A helical minibinder against a Nocardia cupin protein

The target was a cupin domain-containing protein from Nocardia, possibly one domain of it: MTETTSTAAQARIFQAQHQDKPWGHESIFAVVDGKYVGKVLHVRSGHALSLQKHLQKEETIFVLSGKARVDYGRTETDLASEELGPDDVIHIPARAVHRVTAITDVVMVEASTADPGWREDIVRFDDRYGRKGRTEP

The starting design was an 88-residue minibinder: QKSFEELFDEAFEKFKNADYAEKMKILRELAKELYEGGFSIESVEEMAERFYEKVKENDNDPEALEDAKDFGKMLLNLYEDKLEEANQ

Predicted complex (target, then binder):
């Protein structure tokens, strides 16, 4: 359709970007480089994200539906656990170790920082899906 | 084809003067080059260790040393991502 010129600010209407993951999928609805990212994560029951941390990225995750367990701590060997259900929120500052596991099918909303380099900003400690890929996500 | 030493020297020279965003790009490119060059995971681990030791030679700040360990893990993760891409 009609594109805007570089001199005109205008609202943009678009569909969220779908991205398949070994644990489910995500819908990325906001990417404003240098400012923020917004995603909806759909995690299938019994699946988990990698145990990980970010050196610069901060994120806040809101549980929209379902039930999840979060493992978190300062190091990968000293983790506490908490169950999260609808309306629960976890804020994960930079360098905090975390892993989210879906107890039921869970839908979560993430708001996170998008400082330059955010796409590469992950340190994974344990990736339960890393040895052999699934045939199809 | 660049040798292990050439890859390390080139990456470290760029890395030491780079801001965080550029450091991330350097690590991604290094992982790609190591994969394409046929280096084993053990060689990547050795490179990560060498990066840490080089930082330690130049900086006693505990935070800088911890960051160097984390950058090494990021290099390994990026290399493992390349291995996984090739199997998909």
């Amino acid at each position: 359709m009609t594109e805007t010129t570089s001199t005109a600010a205008q609202a943009r209407i678009f569909q969220a970007q779908h991205q398949d993951k070994p644990w489910g999928h995500e819908s990325i609805f906001a990417v404003v480089d240098g400012k923020y990212v917004g995603k909806v994560l759909h995690v299938r029951s019994g699946h988990a994200l990698s145990l990980q941390k970010h050196l610069q990225k901060e994120e806040t995750i809101f549980v929209l539906s379902g039930k999840a367990r979060v493992d978190y701590g300062r190091t990968e060997t000293d983790l506490a656990s908490e169950e999260l259900g609808p309306d629960d929120v976890i804020h994960i500052p930079a360098r905090a170790v975390h892993r989210v596991t879906a107890i039921t099918d869970v839908v979560m909303v993430e708001a996170s920082t998008a400082d330059p380099g955010w796409r590469e900003d992950i340190v994974r400690f344990d990736d339960r899906y890393g040895r052999k890929g699934r045939t199809e996500p | 084809q660049k040798s292990f030493e050439e890859l390390f020297d080139e990456a470290f020279e760029k890395f030491k003067n780079a801001d965080y965003a550029e450091k991330m790009k350097i690590l991604r490119e290094l992982a790609k080059e190591l994969y394409e060059g046929g280096f084993s995971i053990e060689s990547v681990e050795e490179m990560a260790e060498r990066f840490y030791e080089k930082v330690k030679e130049n900086d006693n700040d505990p935070e800088a040393l911890e960051d160097a360990k984390d950058f090494g893990k990021m290099l390994l993760n990026l290399y493992e991502d390349k291995l996984e891409e090739a199997n998909q």

The site was mostly loops, with target L55 and V123 offering hydrophobic surface amid the charges of K53, R95, E120 and R124. The binder faced it with helices 2 and 4. All structures and binding effects here were computed from models of the complex, not measured.

The first mutant combined Y20->Q, D67->M, D70->Q and N77->D. Y20 had rested on target Q56 and N77 on target R124, while both aspartates paired with target R95 and D70 also reached target K53 and L55. Its predicted affinity came out far behind the starting design's. No reliable pose emerged, plausibly because the basic patch had lost its acidic partners.

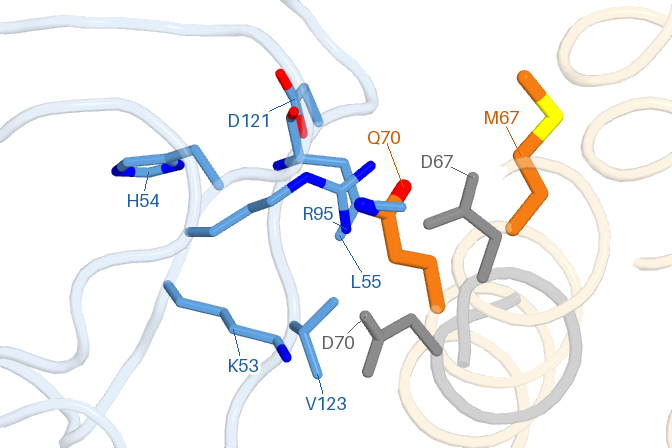
D70->Q and D67->M on the earlier pose near target K53, L55 and R95, with old side chains gray, new ones orange and target residues blue. In every panel, a dashed line is a polar contact in that particular model; the text follows the consensus of the predictions, so the two can differ.

R28->F and D81->E altered the residues that formed salt bridges with target E120 and R124, respectively. From what the model said, they likely diminished binding. The pose was uncertain, so neither could be singled out.

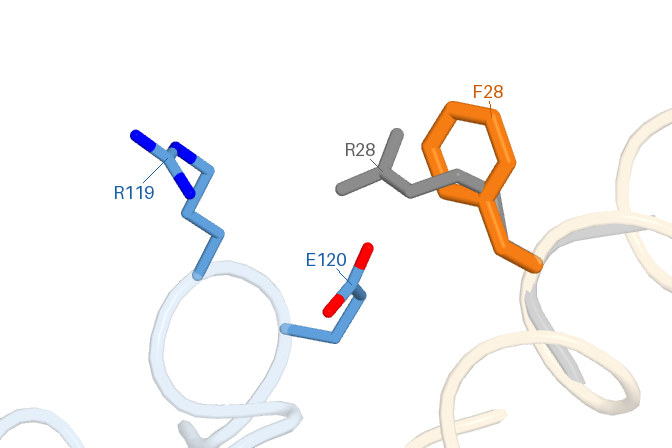
R28->F on the earlier pose, beside target R119 and E120.

Y20->R and D67->N replaced the ring on target Q56 and an acid paired with target R95. Predicted binding trailed the starting design badly, with no dependable pose. Adding positive charge and removing negative charge may have suited this basic neighborhood poorly.

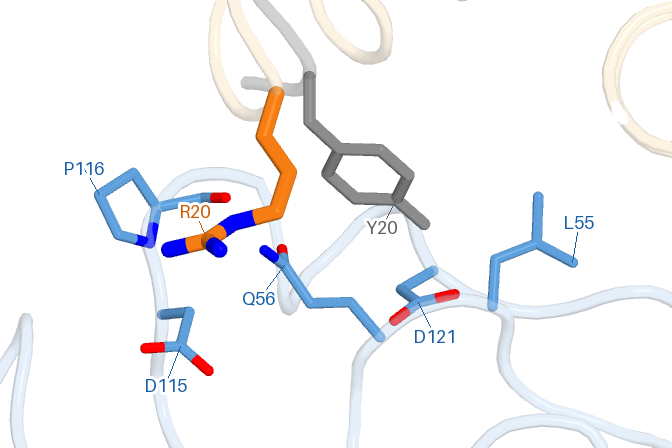
Y20->R on the earlier pose, near target L55, Q56 and D121.

M24->Q came with D81->N. The methionine had lain against target G117, and the aspartate had paired with target R124. Computed affinity fell far behind, and the binder found no settled position. Amides preserve rough size, but supply neither methionine's hydrophobicity nor aspartate's charge.

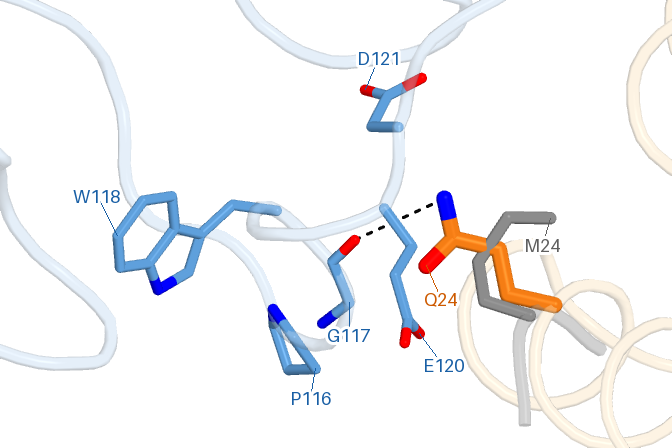
M24->Q near target P116, G117 and D121.

D70->A and E84->K changed the acid bridging target K53 and R95, and a residue with no lasting contact. The model suggested weaker binding. It gave no trustworthy pose, but alanine could not have kept those salt bridges.

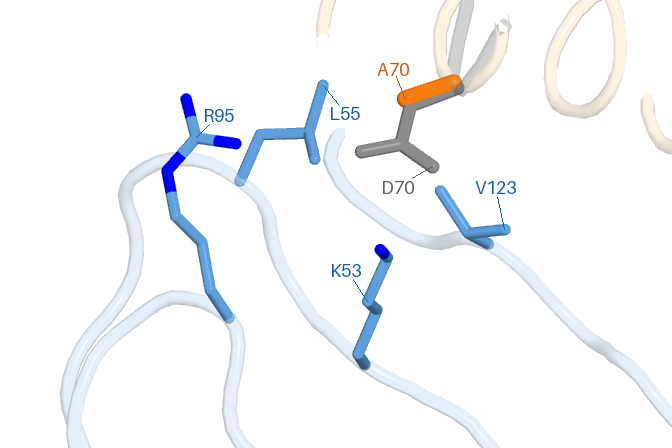
D70->A on the earlier pose, with target K53, L55 and R95.

Next came Y20->W, A21->M, D81->R and E84->S. The first three positions had touched target Q56, P116 and R124, respectively, and E84 nothing consistently. Modelled binding trailed the starting design, and the pose was unresolved. Extra bulk against the loops, or an arginine facing an arginine, could have been responsible.

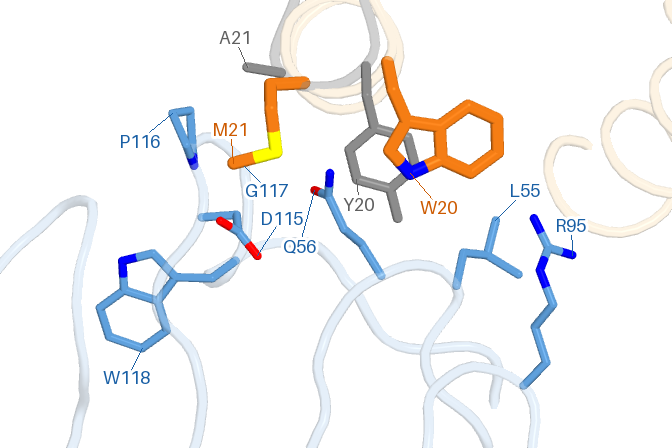
Y20->W and A21->M on the earlier pose, near target Q56 and P116.

F71->L and E84->A changed a ring lying on target L55 and the unengaged glutamate. Predicted affinity came out behind. Leucine perhaps covered L55 less well, though no reliable pose was available to check.

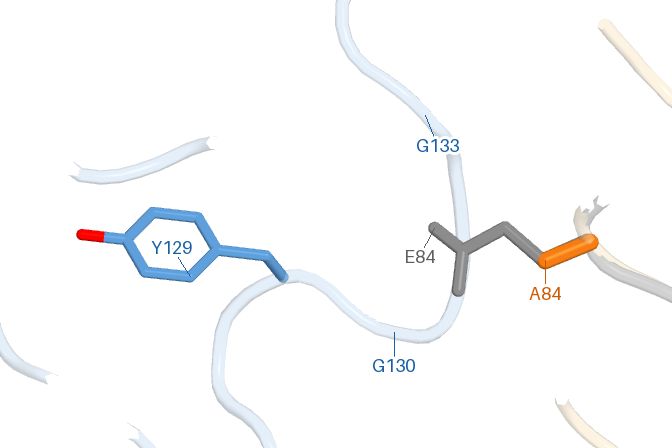
E84->A on the earlier pose, near target Y129, G130 and G133.

Y20->T, A21->K and D81->E changed the partners of target Q56, P116 and R124, and were joined by S43->A, which made no steady contact. In the model they had little net effect on binding, and the starting design was kept. The binder shifted: T20 hydrogen-bonded to target R95, K21 grazed target Q56, and E81 sat against the like-charged target E120. Binder R28 traded target E120 for P116, binder M24 left target G117, and binder N77 bonded to the target backbone at E120. Gains and losses apparently cancelled.

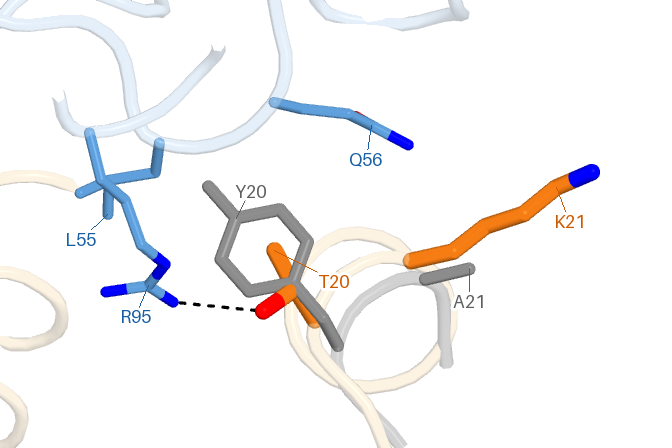
Y20->T and A21->K near target L55, Q56 and R95, with the old binder laid onto the new pose.

A21->E and M74->F enlarged the residues resting on target P116 and L55. Predicted binding fell far short of the starting design, without a credible pose. Either side chain might have crowded its partner.

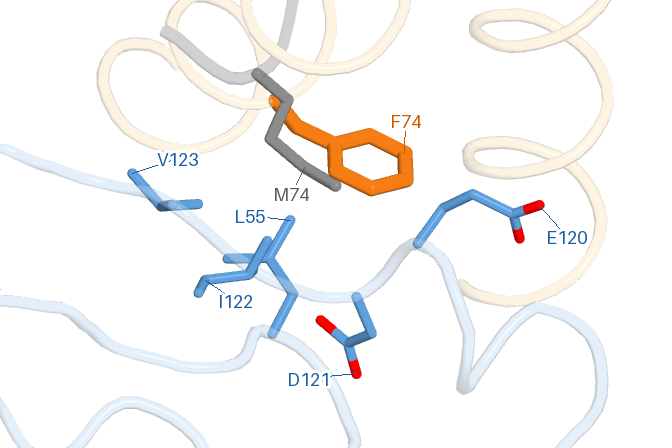
M74->F among target L55, D121, I122 and V123.

I41->L changed a helix 3 residue with no steady contact, and K73->R a lysine lying across target V123 and F125. Computed affinity came out ahead, making this the best design so far, and both mutations were carried forward. L41 still made no steady contact and R73 kept the same partners, so the contacts did not explain the gain. Arginine's flat guanidinium may have covered that surface better.

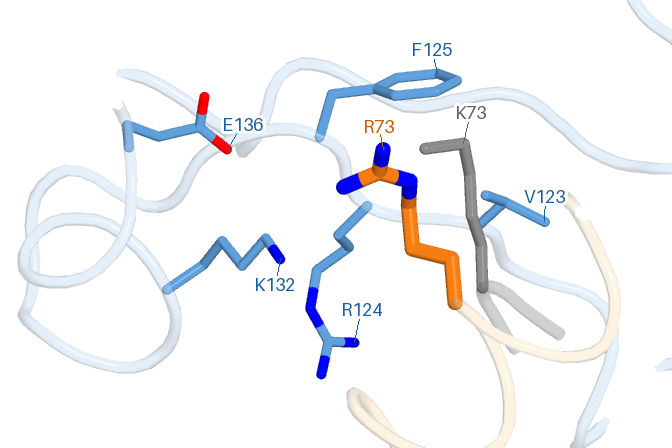
K73->R beside target V123, R124 and F125.

On that background, M74->F, at the contact with target L55, was paired with E80->D, where the glutamate had only brushed target K132. The model indicated greatly diminished binding and could not place the binder reliably. Both mutants carrying F74 had now fared badly, suggesting that a rigid ring fitted worse than flexible methionine.

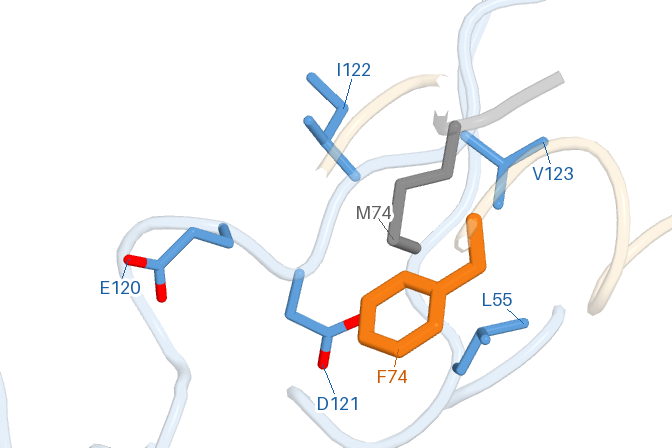
M74->F near target L55, E120 and V123.

D81->S and E84->Q neutralized the partner of target R124 and an acid without steady contacts. Predicted binding lagged far behind the best design so far. The pose was uncertain, but the lost ion pair seemed the likelier cause.

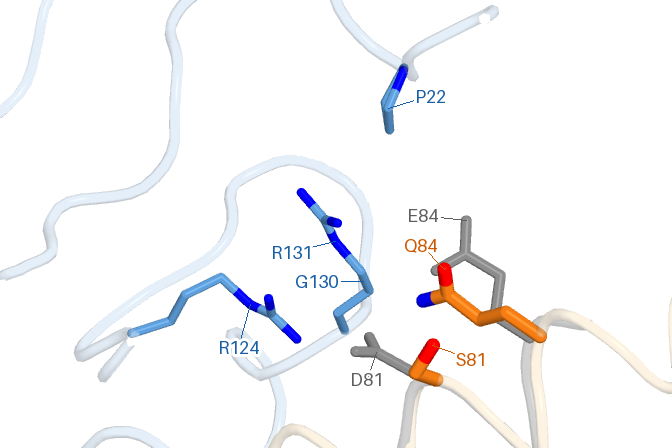
E84->Q and D81->S on the earlier pose, near target R124, G130 and R131.

D67->S and E84->K replaced an acid paired with target R95 and the same unengaged glutamate. Modelled affinity came out far behind. Neither new residue held on to the target. Binder Y20 moved its hydrogen bond from target R95 to D121, binder M24 left target L55 and D121, and binder M74 gained target D121 and V123. This rearrangement apparently could not make up for the missing salt bridge.

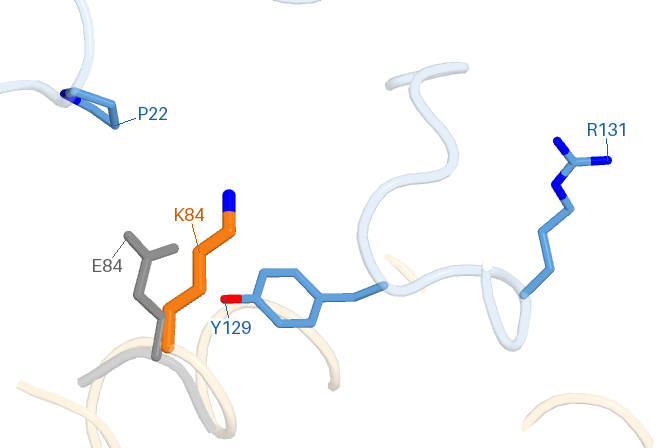
E84->K near target P22, Y129 and R131.

Y20->F and A21->G trimmed a tyrosine that touched target Q56 and hydrogen-bonded to R95, and an alanine on target P116. From what the model said, they likely enhanced binding, and both were kept. In a shifted pose, F20 lay against target L55, Q56 and D121, while G21 skimmed target P116 and G117. Binder M74 gained target D121, I122 and V123, though binder M24 lost target L55 and D121. Removing the hydroxyl and methyl may have let the helices seat better.

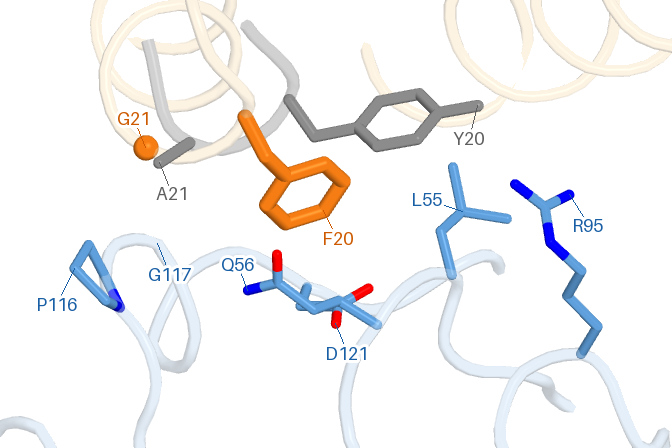
Y20->F and A21->G among target L55, Q56, R95 and P116.

R28->Q and D81->N neutralized the partners of target E120 and R124. Predicted binding trailed the best design so far. Q28 still leaned on E120, but N81 only grazed target R131. Both salt bridges were gone, as was binder N77's backbone hydrogen bond with target R124, so a loosened hold on R124 may have contributed.

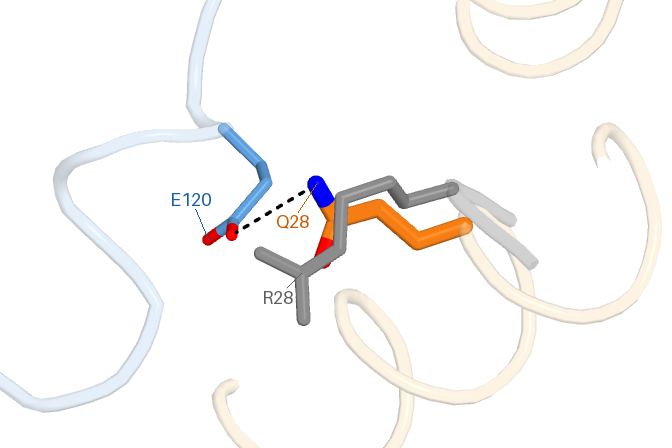
R28->Q beside target E120.

F20->M, R28->A, Y79->F and E80->D came together. F20 had covered target L55, Q56 and D121, R28 had paired with target E120, Y79 had no steady contact, and E80 had brushed target D127. Computed affinity came out ahead, and all four were carried forward. The pose shifted, and D80 formed a salt bridge with target R128. M20 kept target L55 and Q56, A28 hardly reached target E120, and F79 stayed unengaged. Binder M24 gained target Q56 and D121, while binder M74 lost target D121, I122 and V123. The new ion pair may have helped, but no mutation was isolated, and E80->D had fared badly alongside M74->F. The bridge to target E120 was evidently dispensable here.

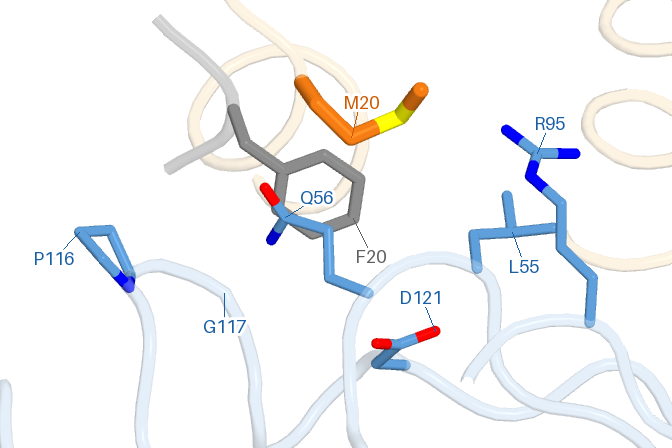
F20->M near target L55, Q56 and D121.

G21->N, Y52->F, L76->M and L83->F followed. G21 had skimmed target Q56, P116 and G117, Y52 had no steady contact, L76 rested on target Y129, and L83 grazed target R128. The model pointed to much weaker binding, with no dependable pose. Asparagine may have crowded the loop, although lysine at 21 had been tolerated in a different pose.

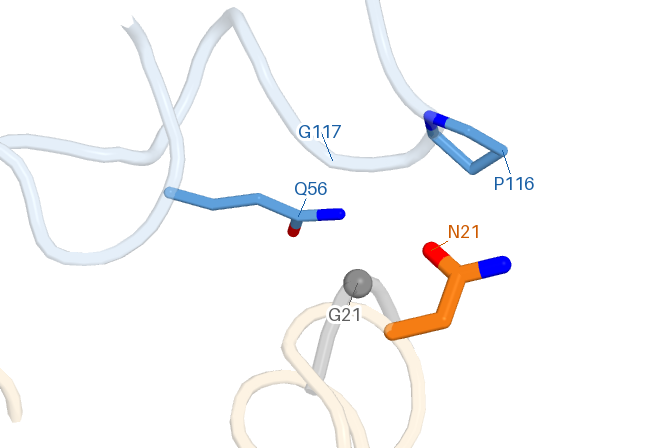
G21->N beside target Q56, P116 and G117.

Y52->V and D70->I changed that unengaged tyrosine and the acid linking target K53, R95 and L55. Predicted binding fell far below the best design so far, and the pose was unresolved. As with glutamine and alanine at 70, the basic pair probably missed its countercharge.

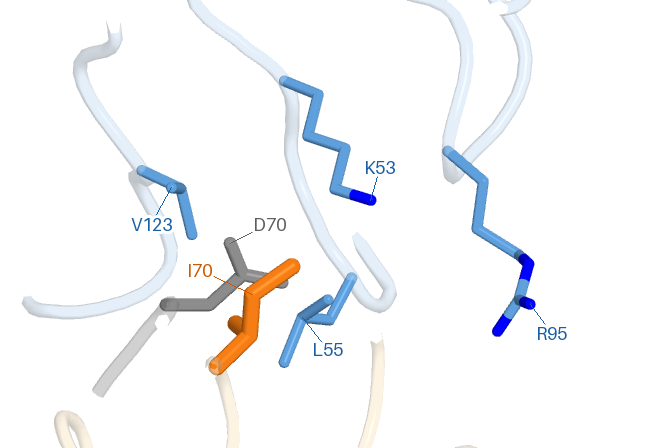
D70->I with target K53, L55 and R95.

L41->A shortened a leucine that by now rested on target Y129, and E49->D an acid with no steady contact. Modelled affinity came out far behind. Neither new residue engaged the target, suggesting that alanine was too short to reach Y129, though the helix 3 mutations might also have disturbed the binder's own packing.

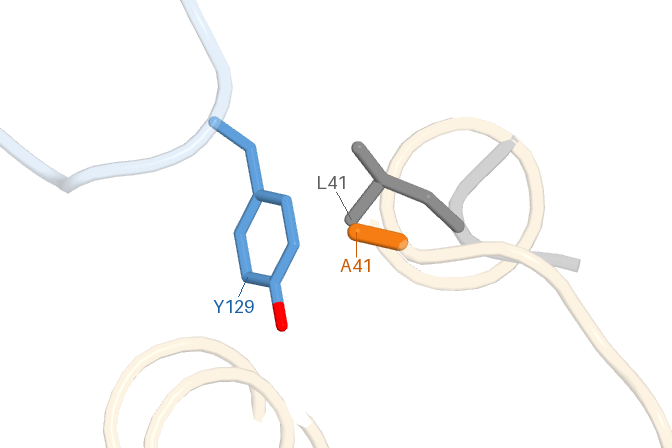
L41->A near target Y129, with the old binder laid onto the new pose.

The best design overall carried Y20->M, A21->G, R28->A, I41->L, K73->R, Y79->F and E80->D. It was predicted to bind far better than the start, with a confidently modelled interface: QKSFEELFDEAFEKFKNADMGEKMKILAELAKELYEGGFSLESVEEMAERFYEKVKENDNDPEALEDAKDFGRMLLNLFDDKLEEANQ

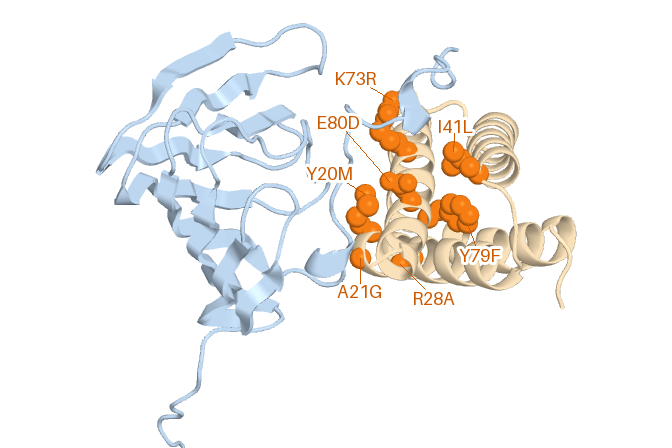
The whole final complex, with the target pale blue, the binder pale orange and side chains that differ from the start as orange spheres.

For this target, the predictions favored aspartates along binder helix 4: D67 and D70 for target R95, D70 also for K53, D80 for R128, and D81 for R124. Between them, binder N77 hydrogen-bonded to the target's R124 backbone and D127, while binder R73 covered target V123 and F125 and paired with D127. Hydrophobic side chains carried the rest, with binder M20, F71 and M74 around target L55, binder M24 against target Q56 and the G117 loop, and binder L41 and L76 on target Y129. Glycine suited binder position 21, and alanine sufficed at 28. Because mutations always came in groups, these preferences are inferences, but the models argued against removing the negative charge at binder 67, 70 or 81, placing phenylalanine at 74, or cutting L41 back to alanine.